Side-chain swaps in a minibinder against eukaryotic G10 protein

G10 protein target: MVKQFTNVPIPQGWDQIKDELEKYNEMMREAENSSTKGKKKNEYLWPIYRINHLRSRFIYTKYYLDKEISRDLYEYCLDHGYADKDLIAKWKKQGYEYLCCINCISTSNTNYGTTCICRVPRDQLQDDGEDIECINCGCNGCST

Starting minibinder: QYFSKEELRRIIRGYLIKLRDLIRELKRASGGDRASTIRLIRIAIRQIKQFIYLFERAVIEEIEANQ

All structures and binding outcomes here come from computed models of the complex, not from measurement.

1. The first trial swaps binder glutamate 25, salt-bridged to target Lys40, to arginine. The variant looks, in prediction, about as good a binder as the starting design, which remains the incumbent. Arg25 reaches target Lys41 and Glu43, perhaps offsetting several lost contacts with Lys40.

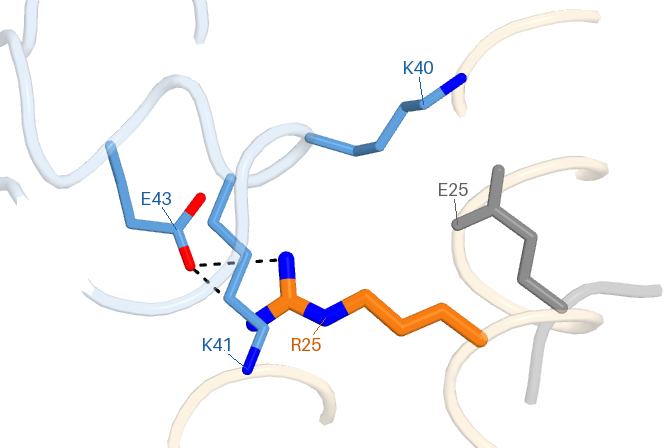
Glutamate 25 (gray) to arginine (orange), with target Lys40, Lys41 and Glu43 (blue). Dashes in these pictures mark polar contacts in a single prediction; the description keeps to bonds found in a majority of the models.

2. Binder lysine 18, resting against target Tyr112, changes to tryptophan. What this swap does is raise predicted affinity greatly, and it is kept. Trp18 touches both Tyr112 and Ile135 of the target, suggesting that its broad ring bridges two hydrophobic surfaces.

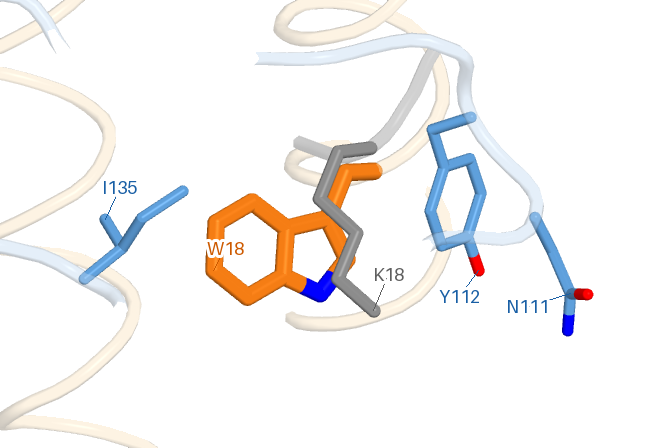
Lysine 18 to tryptophan, with target Asn111, Tyr112 and Ile135.

3. The binder takes serine 36 to aspartate, glutamine 47 to asparagine and tyrosine 53 to phenylalanine. The originals meet the target around Glu43, Ile117 and Leu125, respectively. The likely reading is a large loss of predicted affinity. No reliable pose emerges, so contacts cannot explain it.

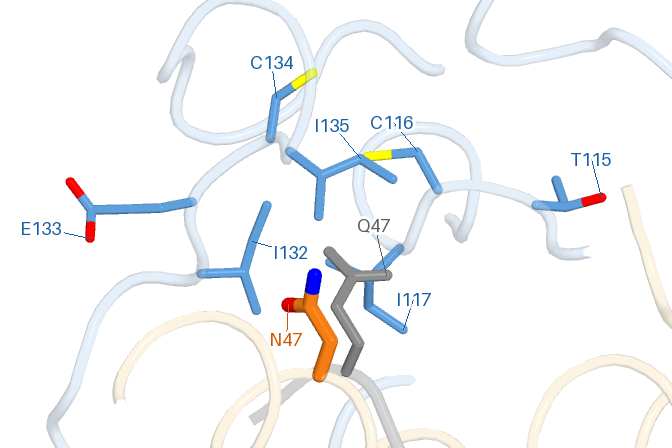
Glutamine 47 to asparagine, with target Ile117, Glu133 and Ile135.

4. This trial swaps binder arginine 39 to valine, isoleucine 43 to histidine, glutamine 50 to arginine and arginine 57 to serine. The first two originals touch target Trp46 and Glu133; the others hydrogen-bond to its backbone at Gln126 and Gln124. The swaps sharply weaken modelled binding. The binder's placement becomes uncertain, possibly because several anchors on its second helix change together.

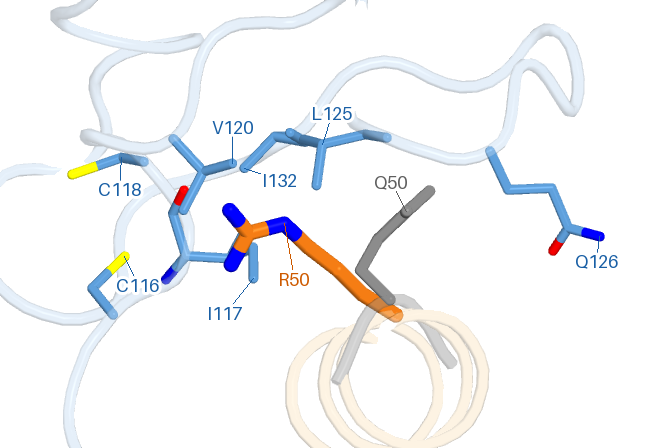
Glutamine 50 to arginine, overlaid on the incumbent's pose, with target Ile117, Leu125 and Gln126.

5. Binder aspartate 21 goes to phenylalanine, glycine 32 to tyrosine, serine 36 to glutamate and arginine 39 to tyrosine. Gly32 only grazes the target, while the others bond to its Tyr112, Glu43 and Glu133. With these swaps present, the binder's hold is expected to loosen greatly. The model settles on no dependable arrangement, leaving the cause unresolved.

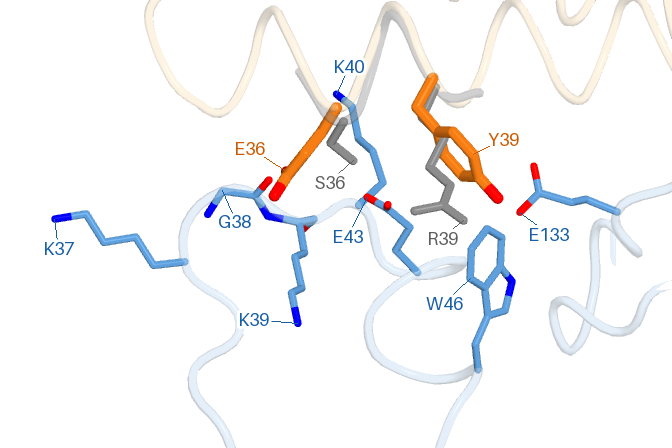
Arginine 39 to tyrosine and serine 36 to glutamate, overlaid on the incumbent's pose, with target Glu43, Trp46 and Glu133.

6. The binder swaps are tryptophan 18 to leucine, serine 36 to asparagine, arginine 39 to histidine and arginine 57 to glutamate. The originals' target partners include Ile135, Glu43, Glu133 and Gln124, respectively. In brief, the set seems to hurt predicted binding badly. Leu18 misses Ile135, Asn36 moves to target Tyr44, His39 trades a salt bridge for a hydrogen bond, and Glu57 disengages. These losses plausibly add up.

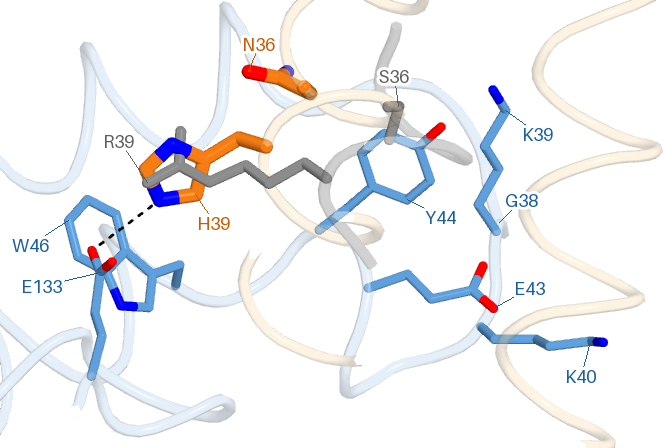
Arginine 39 to histidine and serine 36 to asparagine, with target Glu43, Tyr44 and Glu133.

7. Binder arginine 39 changes to isoleucine, glutamine 50 to leucine and arginine 57 to asparagine. The originals bond to target Glu133, Gln126 and Gln124. This variant looks like a far worse binder than the incumbent in prediction. It cannot be placed confidently; lost polar bonding is one possible cause.

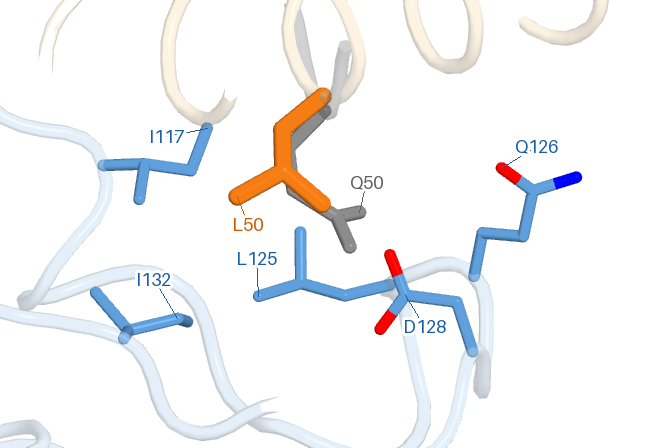
Glutamine 50 to leucine, overlaid on the incumbent's pose, with target Ile117, Leu125 and Gln126.

8. The binder takes phenylalanine 3 to tyrosine, isoleucine 11 to asparagine and glutamate 64 to lysine. Phe3 and Ile11 lie against target Thr115; Glu64 has no stable partner. The effect is to raise predicted affinity, and all three carry forward. Tyr3 and Asn11 hydrogen-bond to Thr115, and Tyr3 also reaches target Val120 and the Cys116 backbone. Lys64 stays unengaged, so satisfying this polar patch is the likelier explanation.

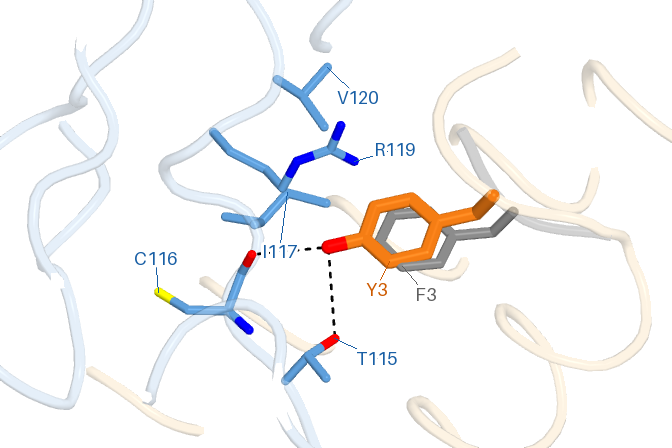
Phenylalanine 3 to tyrosine, with target Thr115, Cys116 and Val120.

9. This trial swaps binder arginine 10 to histidine, arginine 39 to tyrosine, lysine 49 to asparagine and phenylalanine 51 to leucine. In order, the originals brush target Gly113, pair with Glu133 and Asp128, and touch Ile117. The models point to a probable large loss in affinity. His10 and Tyr39 form hydrogen bonds and Leu51 retains Ile117, but both salt bridges vanish, suggesting that this acidic stretch prefers positive partners.

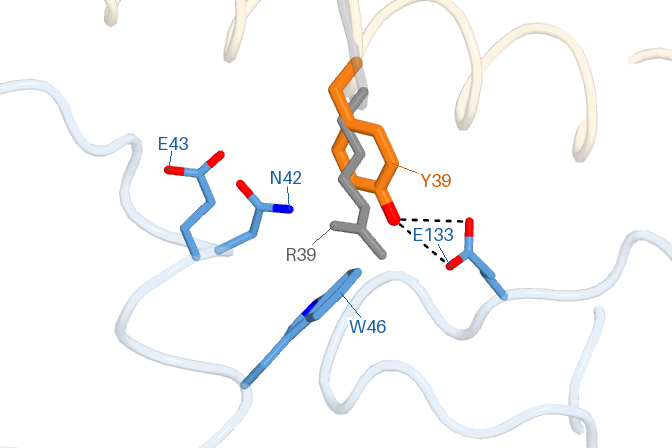
Arginine 39 to tyrosine, with target Trp46 and Glu133.

10. Binder aspartate 33 goes to phenylalanine, serine 36 to leucine, leucine 40 to glutamine and tyrosine 53 to methionine. The first three originals contact target Lys40, and the fourth Leu125 and Gln126. The swaps greatly weaken predicted binding. The pose shifts: Phe33 meets target Lys39, Leu36 meets Glu43 and Tyr44, Gln40 scarcely engages, and Met53 keeps only Leu125. Losing polar bonds around Lys40 may contribute.

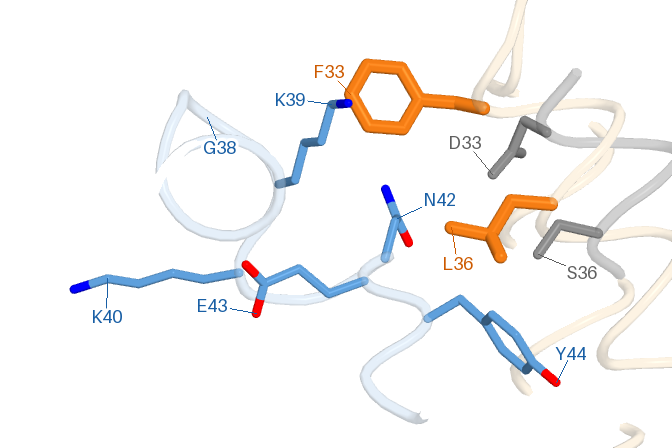
Serine 36 to leucine and aspartate 33 to phenylalanine, with target Lys39, Lys40, Glu43 and Tyr44.

11. The binder swaps are tyrosine 15 to phenylalanine, threonine 37 to isoleucine, alanine 44 to leucine and glutamine 47 to asparagine. Tyr15 and Gln47 touch target Ile135 and bond to the target backbone; the others make little contact. Provided all four are present, the modelled hold tightens, giving a new incumbent. Phe15, Leu44 and Asn47 gather around Ile135, Asn47 bonds to its backbone, and Ile37 meets target Lys40. Fuller hydrophobic packing probably helps, though no swap is isolated.

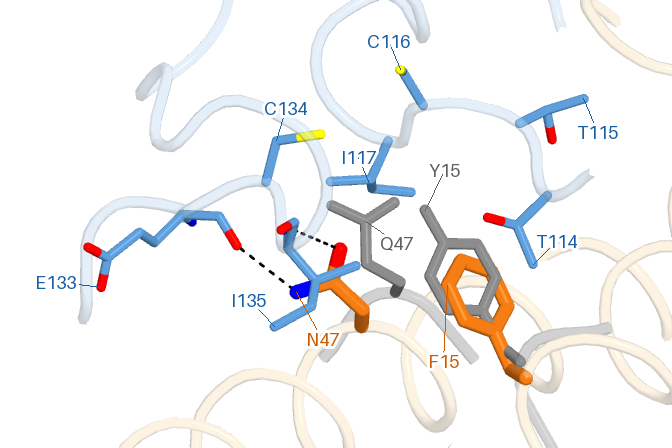
Glutamine 47 to asparagine and tyrosine 15 to phenylalanine, with target Thr114, Glu133 and Ile135.

12. The binder takes glutamine 1 to asparagine, serine 36 to aspartate and leucine 40 to glutamate. Gln1 skims target Gln124, while Ser36 and Leu40 both contact target Lys40 and Glu43. On balance, the set seems to help predicted binding, and it is retained. Asn1 stays peripheral, Asp36 hydrogen-bonds to target Tyr44, and Glu40 meets target Lys41 and the Asn42 backbone. Acidic groups may suit this lysine-rich stretch. Binder Asp36 and Asn47 also appear in trial 3, so that loss may reflect Phe53 or the different background.

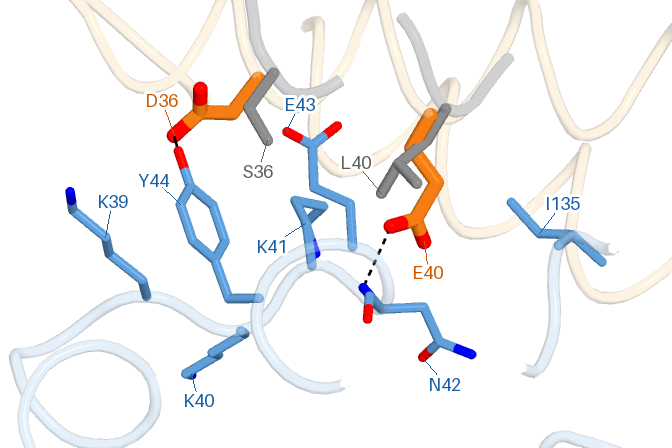
Leucine 40 to glutamate and serine 36 to aspartate, with target Lys41, Asn42 and Tyr44.

13. Binder tyrosine 3, which contacts target Thr115, Cys116 and Val120, changes to asparagine. The variant looks like a worse binder than the incumbent in the model. Asn3 merely brushes target Gln124, and is probably too short to replace the ring.

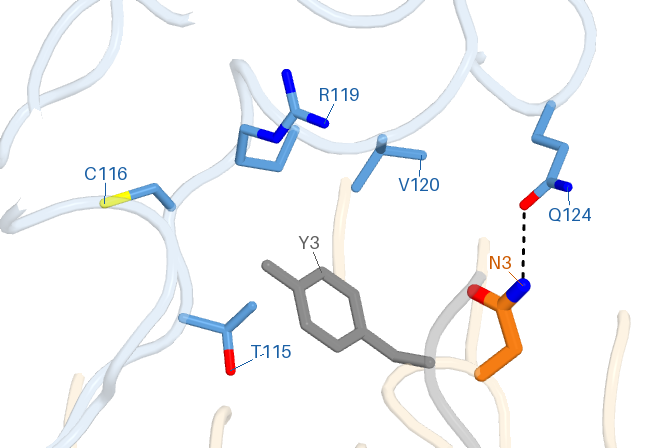
Tyrosine 3 to asparagine, with target Thr115, Val120 and Gln124.

14. This trial swaps binder isoleucine 17 to phenylalanine, tryptophan 18 to glutamine, arginine 46 to tyrosine and leucine 54 to glutamine. Ile17 and Trp18 touch target Tyr112, Arg46 pairs with target Asp128 and Glu130, and Leu54 lies against target Val120. Their joint effect is to lower predicted affinity steeply. Without a trustworthy pose, the loss cannot be apportioned.

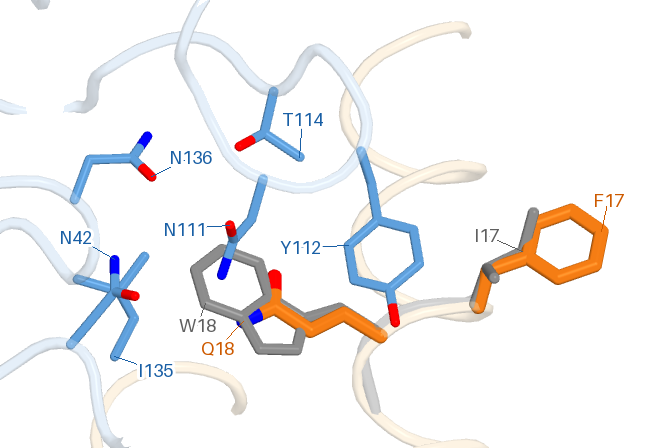
Tryptophan 18 to glutamine and isoleucine 17 to phenylalanine, overlaid on the incumbent's pose, with target Tyr112 and Ile135.

15. Binder tyrosine 3, still against target Thr115, Cys116 and Val120, changes to threonine. The probable result is a loss in computed affinity. Thr3 finds no lasting partner, again suggesting that this position needs reach as well as polarity.

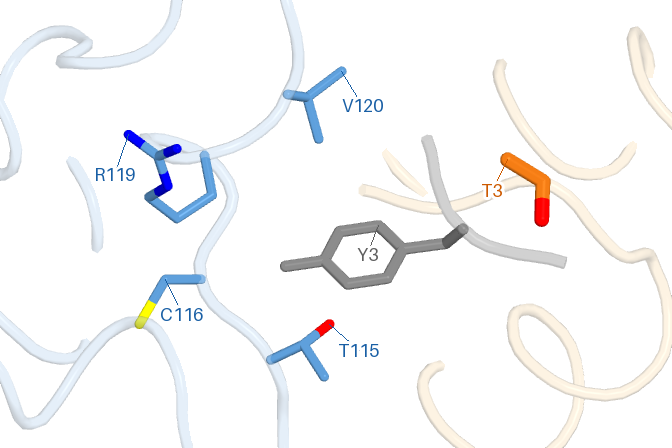
Tyrosine 3 to threonine, with target Thr115, Cys116 and Val120.

16. Binder tyrosine 3 goes to phenylalanine, phenylalanine 15 to tyrosine, tryptophan 18 to methionine and arginine 46 to lysine. The originals' target partners include Cys116, Thr114, Ile135 and Asp128, respectively. The combination weakens predicted binding. Tyr15 gains hydrogen bonds, but Phe3 loses the bond to Cys116, Met18 retains only target Tyr112, and Lys46 only target Glu130. The losses apparently outweigh the gain.

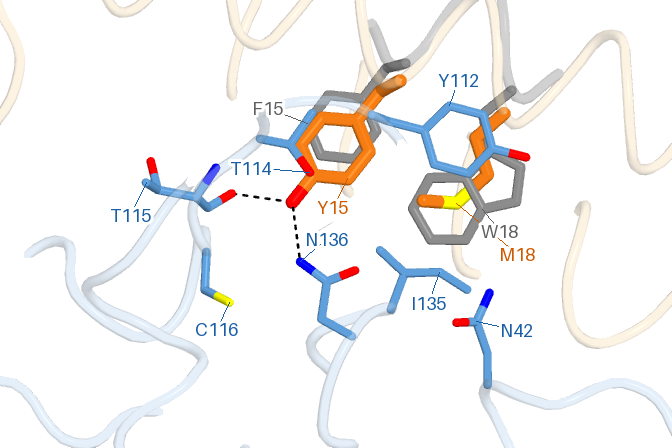
Tryptophan 18 to methionine and phenylalanine 15 to tyrosine, with target Tyr112, Ile135 and Asn136.

The best design, predicted to bind far better than the start, is that of trial 12: NYYSKEELRRNIRGFLIWLRDLIRELKRASGGDRADIIREIRILIRNIKQFIYLFERAVIEEIKANQ

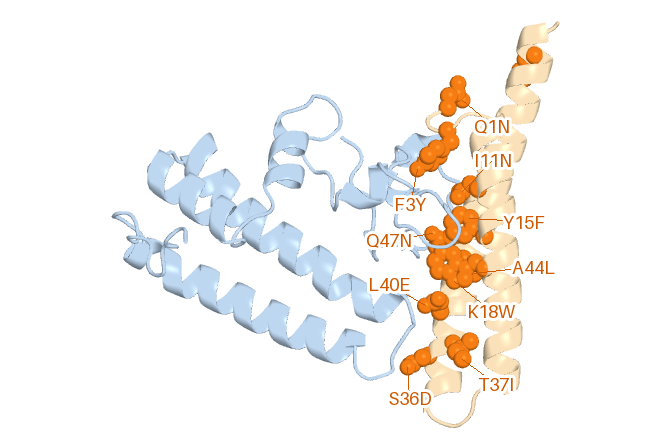
The final complex, with the target pale blue, the binder pale orange and side chains that differ from the start as orange spheres.

The predictions favor a binder that covers target Tyr112 and Ile135 with large hydrophobic side chains. Binder Trp18 has the clearest support, with Phe15 and Leu44 alongside it. At binder position 3 they favor tyrosine, whose ring and hydroxyl can engage target Thr115, Val120 and the Cys116 backbone.

Evidence elsewhere comes from grouped swaps and is less certain. It favors binder Asn11 and Asn47 for backbone hydrogen bonds, Asp36 and Glu40 near target Tyr44 and Lys41, and binder Arg39 and Arg46 facing the target's acidic residues. Binder Gln50, Tyr53 and Leu54 cover the target from Val120 to Gln126. The predictions argue against short side chains at position 3, smaller replacements for Trp18, and replacing Arg39, Gln50, Tyr53 or Arg57, since every variant lacking one of those four fares far worse.